Mutating a minibinder against a bacterial AMMECR1 domain-containing protein

The target was a bacterial AMMECR1 domain-containing protein.

Target sequence: MRRERIDHAFCDTDELHRLVAPAFVTLTKNTQLRGCIGQLHPEQPLGELIARMACEAAFHDPRFPPLALEEAADIEVEISILTPLEPVGNSGEIHPGEDGLVVEGHGHKGLLLPQVAAKYRWDSSTFLAQTCHKAGLPKDAWKDPHVKIWKFQALVFSDNDFAEV

Starting binder sequence: SKAKKVLKKYKELFKEAEEFAESIDEDDDKDKKESLAKTGLLFAYIAILIALFEKNEDLSEEEKELFAEFIAAVAKRFFQ

A model of the two together, with the target as the first chain:
């Protein structure tokens, strides 16, 4: 069976073939991270991106060996689909727990997902400072007019979210 | 065998996605988002499964038939 024909089986979902959106695929094994790869600026449709990022996370994440057949039954998948990046003019536009952040400046770029701010119950200023730190910038770099700030939301799907009994 | 264990899990995931697709209200944006999400998860799992099939050339003829039958079933369902 060829990969092209399997991709066509999923083509009946129009948005997977039309929508271009940033996405990350996260693999876990026994609740531990096993791979996580994604793209912020993809050119391909979402369905193709997901398939490709799943294989990248499984076989080409340099933190882990390539996925073995005997591991595959123990793998769980999470997909994060990001909304388009929106410019942020001031910290009042940020809603921690709902928004993720991207900061970029001085040759540095960093991203934090919405759930990170929610986990630590950060306010907007703290979230900005931590995202700058993640990017390799000073924590107050978000006050620099040459540093660009964007926000986004994440639609997150996982088998684990629906397996509680 | 290893292949049978993997296929058991992936068949369960496919069944869950298929059952949801049969209950979807196509006029409900929440159902459409969830259908996209479940189909996207299936895309990820199937992509990994196909790559594993290709990388494990030592599979028995029985194991190859099981993988091929499952992949064909997924393809048939989502072409219709």
């Amino acid at each position: 069976m060829r990969r092209e024909r399997i991709d066509h089986a999923f083509c009946d979902t129009d948005e997977l073939h039309r929508l271009v959106a940033p996405a990350f695929v996260t693999l876990t094994k026994n609740t531990q991270l096993r791979g996580c790869i994604g793209q912020l600026h993809p050119e391909q449709p979402l369905g193709e991106l997901i398939a490709r990022m799943a294989c990248e996370a499984a076989f080409h994440d340099p933190r882990f060996p390539p996925l073995a057949l005997e591991e595959a039954a123990d793998i769980e998948v999470e997909i994060s689909i990001l909304t388009p990046l929106e410019p942020v003019g001031n910290s009042g536009e940020i809603h921690p727990g709902e928004d993720g952040l991207v900061v970029e400046g001085h040759g540095h770029k960093g991203l934090l997902l919405p759930q990170v701010a929610a986990k630590y119950r950060w306010d907007s200023s703290t979230f900005l400072a931590q995202t700058c730190h993640k990017a390799g910038l000073p924590k107050d770099a978000w006050k620099d007019p040459h540093v660009k700030i964007w926000k986004f939301q994440a639609l997150v799907f996982s088998d684990n979210d629906f397996a509680e009994v | 065998s290893k292949a049978k264990k993997v296929l058991k899990k992936y068949k369960e995931l496919f069944k869950e996605a298929e059952e949801f697709a049969e209950s979807i209200d196509e006029d409900d944006d929440k159902d459409k988002k969830e259908s996209l999400a479940k189909t996207g998860l299936l895309f990820a799992y199937i992509a990994i499964l196909i790559a594993l099939f290709e990388k494990n050339e030592d599979l028995s003829e029985e194991e190859k038939e099981l993988f091929a039958e499952f992949i064909a079933a997924v393809a048939k369902r989502f072409f219709q």

All structures and binding effects described here were computed, and none was measured.

1. The first mutant of the starting binder, the initial reference, was K2V/L13D, both in helix 1. Lys2 had lain against the target's Leu69 and formed a salt bridge with Glu70, while Leu13 only grazed Asp159. The result was a large predicted loss. Neither new residue kept a steady contact, the binder shifted, and its Lys9 lost hydrogen bonds to the target backbone. Removing the salt bridge or placing an acid near Asp159 could each have been responsible.

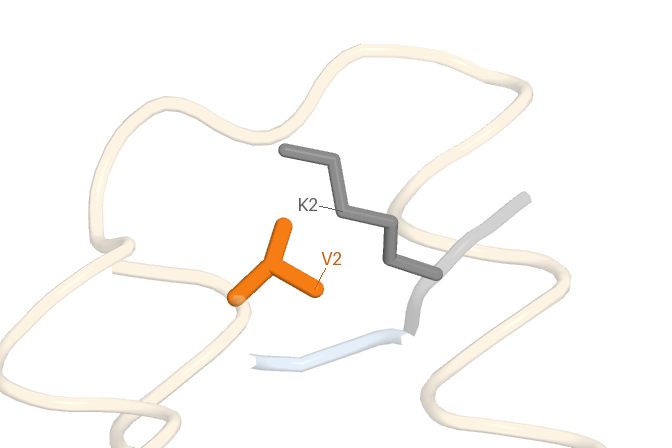
K2V, with the old binder laid onto the new pose and no target residue near enough to draw; close-ups show old side chains in gray, new ones in orange and target residues in blue. Only one of the repeated predictions is pictured each time, with dashes for its possible hydrogen bonds; the text follows the consensus of the predictions, so the two can differ.

2. I46V shortened a helix 2 residue that had no steady contact with the target. Predicted binding was essentially unchanged, and Ile46 stayed. Valine made no lasting contact either, so the missing methyl group probably mattered little to the interface.

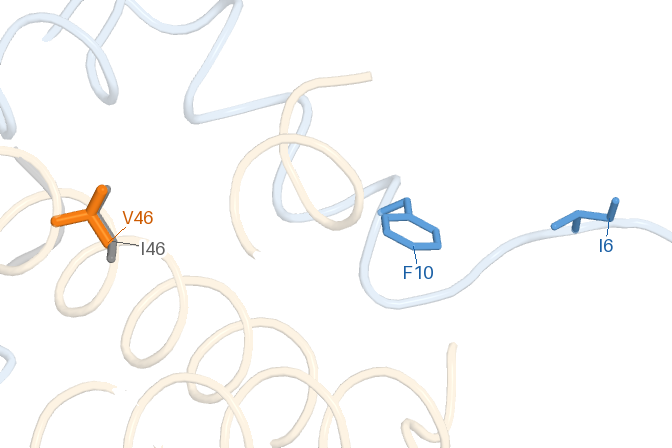
I46V beside the target's Ile6 and Phe10.

3. A37K lengthened a helix 2 residue that had touched the target's Phe157. It was predicted to be advantageous and became the reference. Lys37 reached Leu155 and Phe162 as well, and the binder's Thr39 picked up the target's Thr13. Lysine has a long hydrocarbon stem beneath its charge, which plausibly covered this nonpolar patch better than alanine could.

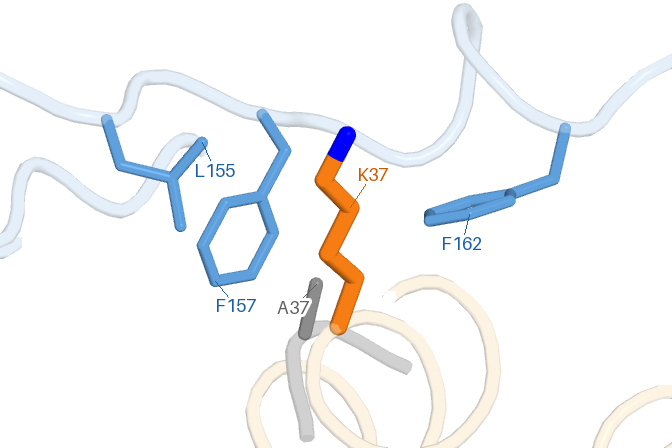
A37K with the target's Leu155, Phe157 and Phe162.

4. I48L exchanged isomers in helix 2, where Ile48 had nestled against the target's Leu27, Ala54 and Ala58. The mutant was predicted to bind worse and was dropped. Leu48 retained only Ala54, and the binder's Lys37 lost Leu155 and Phe162. Leucine branches farther from the backbone than isoleucine, so this site appeared to select for shape as well as hydrophobicity.

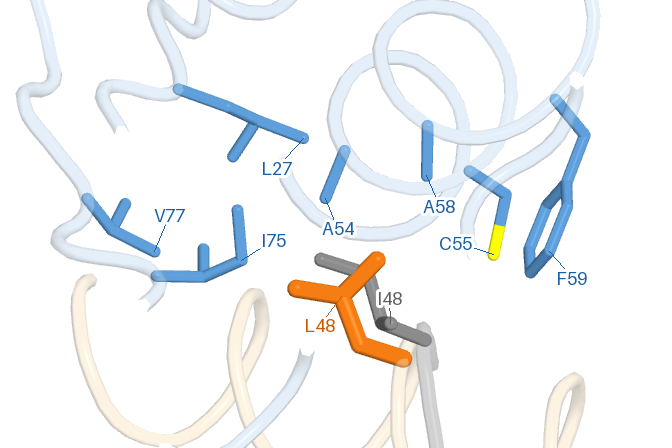
I48L among target residues including Leu27, Ala54 and Ala58.

5. F43P replaced a helix 2 ring that had rested on the target's Leu16, His17 and Gly47. This was expected to hurt badly. Pro43 touched only Ala51, and the binder's Lys33 and Lys37 both lost Leu155. Besides giving up the ring's packing, proline cannot donate a backbone hydrogen bond and may have distorted the helix.

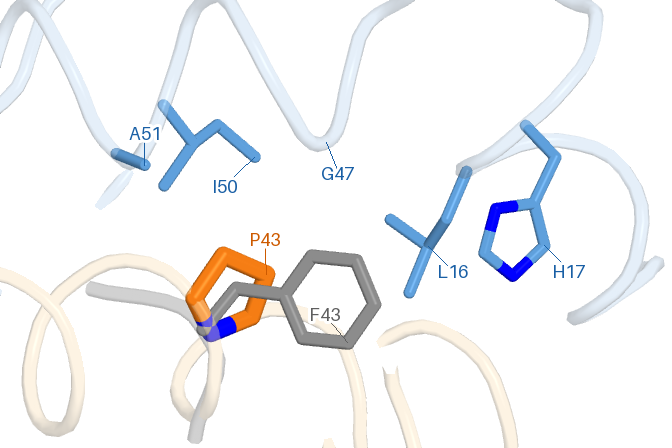
F43P with the target's Leu16, His17, Gly47, Ile50 and Ala51.

6. Y10I altered helix 1, where Tyr10 had only brushed the target's Ala72. It gave a predicted loss and was set aside. Ile10 made no steady contact, and the pose moved: the binder's Lys2, Lys5 and Val6 lost contacts, while its Glu63 and Leu66 met the target's Leu69. Tyrosine may have helped position helix 1, a role its faint contact would not have revealed.

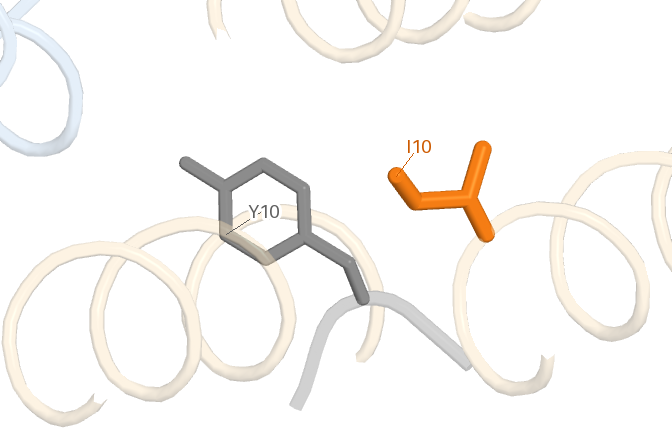
Y10I, with the old binder laid onto the new pose and no target residue near enough to draw.

7. K2L/S35L changed both of the first two helices. In the reference, Lys2 lay against the target's Glu70 and Ser35 scarcely reached Thr13. The pair brought a predicted gain and was carried forward. Leu2 contacted Leu69 and Glu70, Leu35 settled onto Thr13, and the binder's Leu52 added the target's Ala68. Extra nonpolar packing was a likely reason, though neither mutation was tested alone.

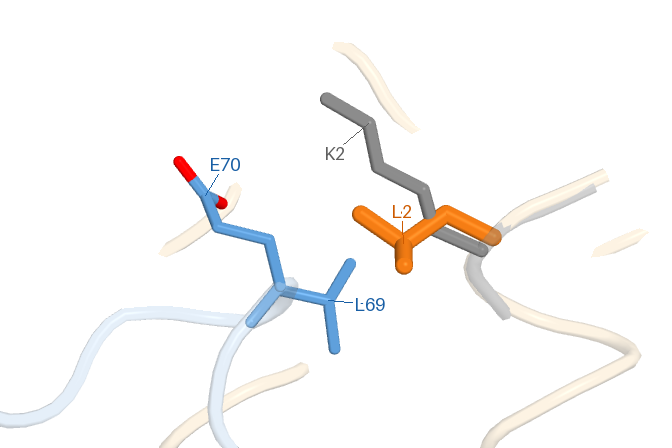
K2L with the target's Leu69 and Glu70.

8. L36F/K38V changed helix 2, where Leu36 had touched the target's Glu15 and Leu16, and Lys38 its Phe162. This mutant was predicted to bind better and took over as the reference. Phe36 spread across Phe10, Asp12, Thr13, Leu16, Ile81 and Phe157, while Val38 kept Phe162. The binder's Tyr10 also gained Ala72, and its Phe20 gained Val165. A ring filling a largely hydrophobic hollow was an attractive explanation, but its effect could not be separated from the valine's.

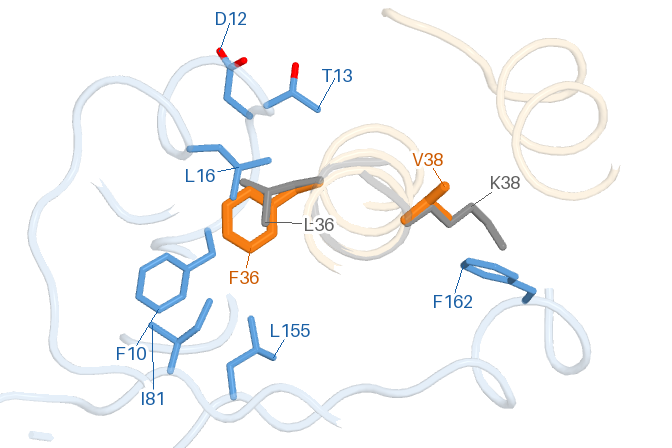
L36F/K38V with target residues including Phe10, Leu16, Ile81 and Phe162.

9. Y45R replaced a helix 2 tyrosine that had lain along the target's Glu76, Val77 and Asp159, hydrogen bonding to Asp159 and the Val77 backbone. It was predicted to be tolerated without benefit, so tyrosine remained. Arg45 still touched Val77, formed a salt bridge with Asp159 and bonded to the Ile75 backbone. These interactions may have offset the tyrosine's, along with some packing lost elsewhere.

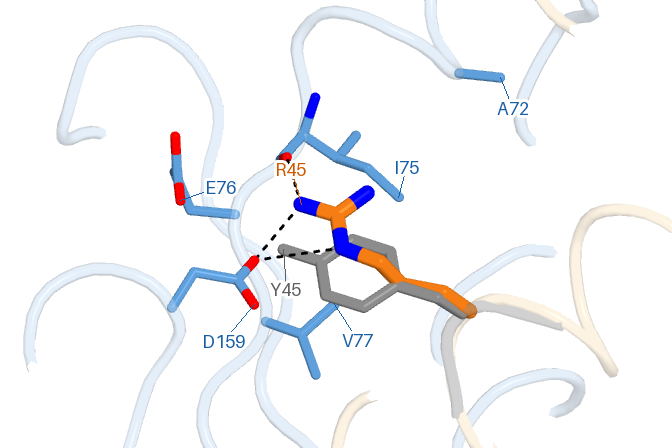
Y45R with the target's Ala72, Ile75, Glu76, Val77 and Asp159.

10. Y10I was tried on the current reference, in which Tyr10 both touched the target's Ala72 and hydrogen bonded to its backbone. Here it was predicted to be severely damaging. Ile10 again held no steady contact, and the binder's Val6, Lys9 and Leu13 each lost packing. The penalty probably exceeded the earlier one because tyrosine now supplied a bond that isoleucine could not. A mutation's cost can depend on the design around it.

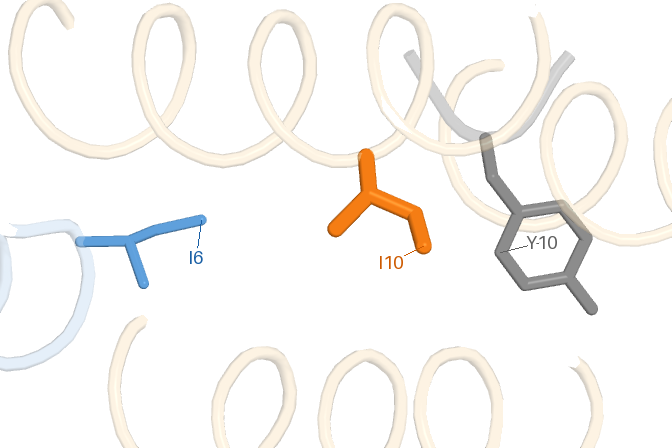
Y10I near the target's Ile6, with the old binder laid onto the new pose.

11. K33A/L41E changed helix 2. Lys33 had formed a salt bridge with the target's Asp7 and touched Cys11 and Leu155; Leu41 had sat among Val77, Ile79, Phe157, Ser158 and Phe162. The predicted loss was large. No reliable bound arrangement emerged, so new contacts could not be assigned. Burying a carboxylate among nonpolar groups is usually costly, but losing the salt bridge may also have contributed.

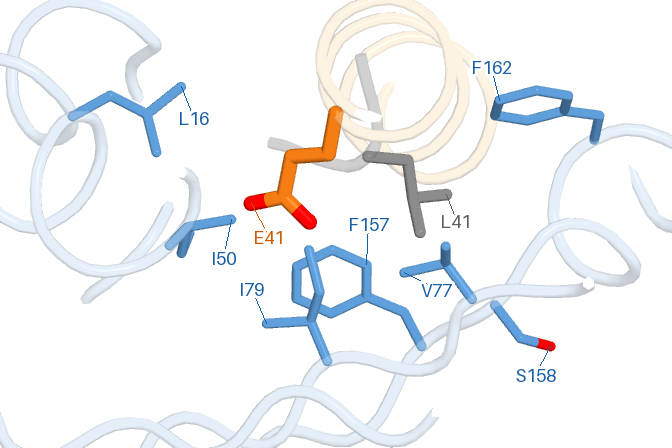
L41E, with the mutant laid onto the earlier design's pose, near target residues including Val77, Ile79, Phe157 and Phe162.

12. K9Y put a ring in helix 1, where Lys9 had leaned on the target's Ala73. It was expected neither to help nor to hurt and was not adopted. Tyr9 touched that same alanine and found no new partner, suggesting that extra bulk had little to offer here.

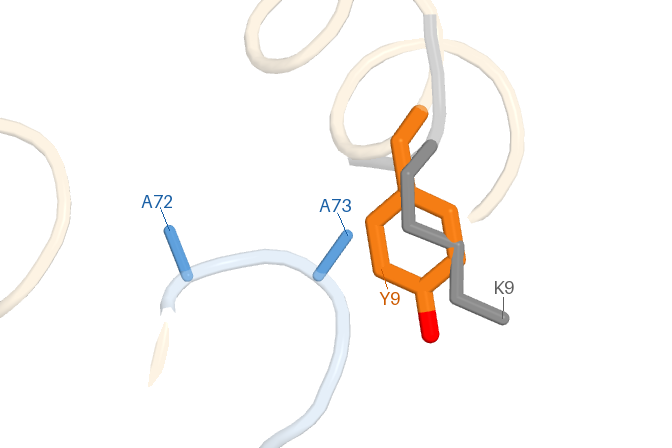
K9Y with the target's Ala72 and Ala73.

13. L2R restored a positive charge in helix 1, where Leu2 had contacted the target's Leu69 and Glu70. The prediction was about level with the reference, which kept its leucine. Arg2 still lay against Leu69 and formed a salt bridge with Glu70. This position seemed to accept either nonpolar packing or a long side chain ending in a complementary charge.

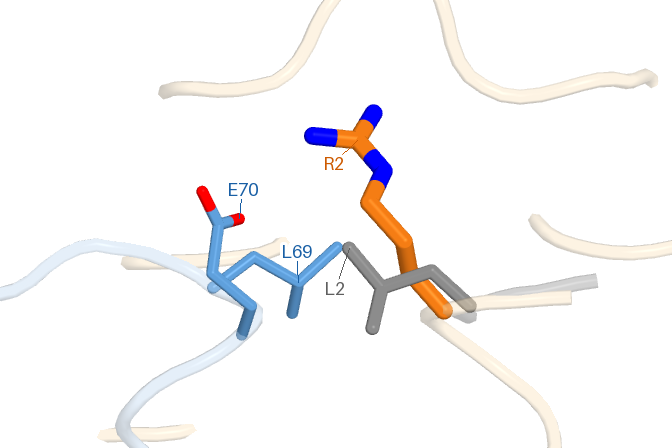
L2R with the target's Leu69 and Glu70.

14. F43L/L52Y changed helix 2, where Phe43 had touched the target's Leu16 and Gly47, and Leu52 its Phe59, Leu67, Ala68 and Leu69. The combination was predicted to be damaging and was discarded. Leu43 traded Leu16 for Ala51, while Tyr52 hydrogen bonded to the backbone of Leu67, Ala68 and Leu69. The binder's Tyr10 and Phe20 lost packing. The new bonds apparently did not repay these losses, although the blame could not be divided between the mutations.

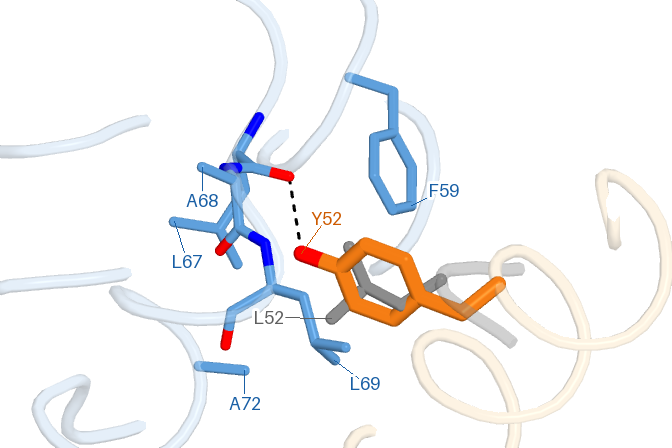
L52Y with the target's Phe59, Leu67, Ala68, Leu69 and Ala72.

15. L52F/K55Y placed rings at the end of helix 2. Leu52 had sat against the target's Phe59 and Leu67 through Leu69, and Lys55 against Phe59. The mutant was predicted to bind far worse. Phe52 kept leucine's partners and added Ala72, but Tyr55 had no steady contact, and the binder's Tyr10 lost its packing on Ala72. As with Tyr52, a larger residue may have crowded helix 1, though neither ring was tested alone.

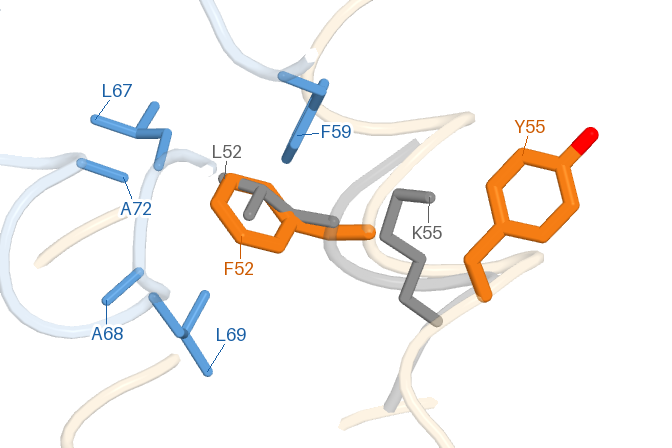
L52F/K55Y with the target's Phe59, Leu67, Ala68, Leu69 and Ala72.

16. A3L/Y10L changed helix 1, where Ala3 had skimmed the target's Leu69 and Tyr10 had touched and hydrogen bonded to Ala72. A large predicted loss followed. Neither leucine made a steady contact, the pose shifted, and the binder's Leu2 and Val6 came away from Leu69. This echoed both Y10I mutants and fitted an anchoring role for tyrosine, though added bulk at position 3 could also have hurt.

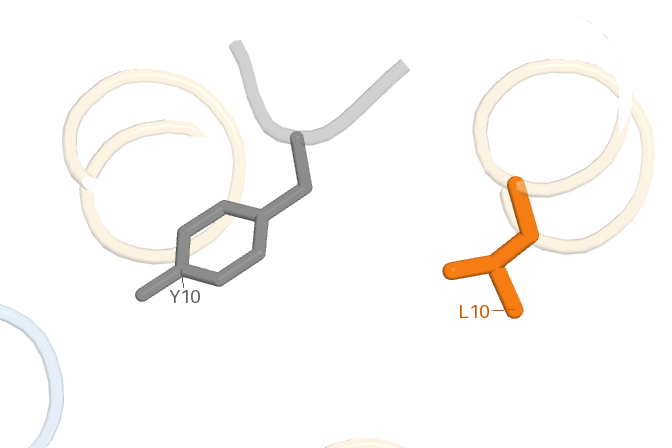
Y10L, with the old binder laid onto the new pose and no target residue near enough to draw.

The best design was mutant 8, which carried K2L/S35L/L36F/A37K/K38V. It was predicted to bind far better than the starting binder, with a confidently modelled interface.

Final binder sequence: SLAKKVLKKYKELFKEAEEFAESIDEDDDKDKKELFKVTGLLFAYIAILIALFEKNEDLSEEEKELFAEFIAAVAKRFFQ

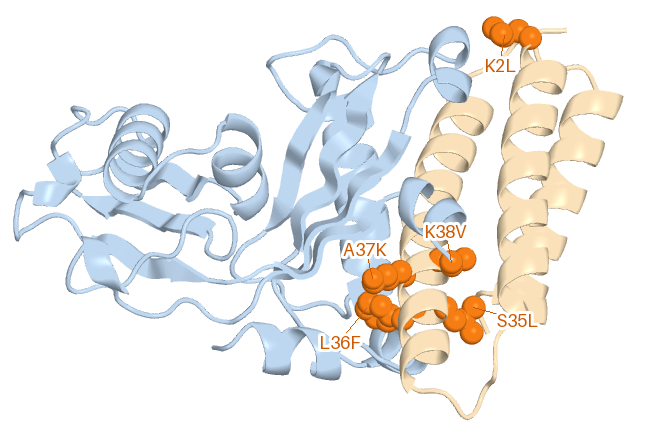
The whole final complex, with the target in pale blue, the binder in pale orange and side chains that differ from the start as orange spheres.

For this target, the predictions favored a largely hydrophobic face on the binder's helix 2. The best design placed Phe36 near the target's Phe10, Leu16 and Ile81, Leu41 against Val77 and Ile79, Phe43 on Leu16, and Leu52 between Phe59 and Leu69. Position 48 preferred isoleucine's shape, and position 37 did better with lysine than alanine beside the target's Phe157. Leu2, Leu35 and Val38 arrived only in paired mutations, so their individual value remained uncertain.

Around that face, the predictions favored keeping the binder's Tyr10, bonded to the target's Ala72 backbone. Position 45 accepted tyrosine or arginine, both able to engage the target's Asp159 and backbone, and positions 2, 9 and 46 allowed some variation. The clearest things to avoid were an aliphatic residue at 10, proline at 43 and leucine at 48. Paired mutations also cautioned against acids at 13 or 41, removing Lys33's salt bridge to the target's Asp7, and rings at 52 or 55.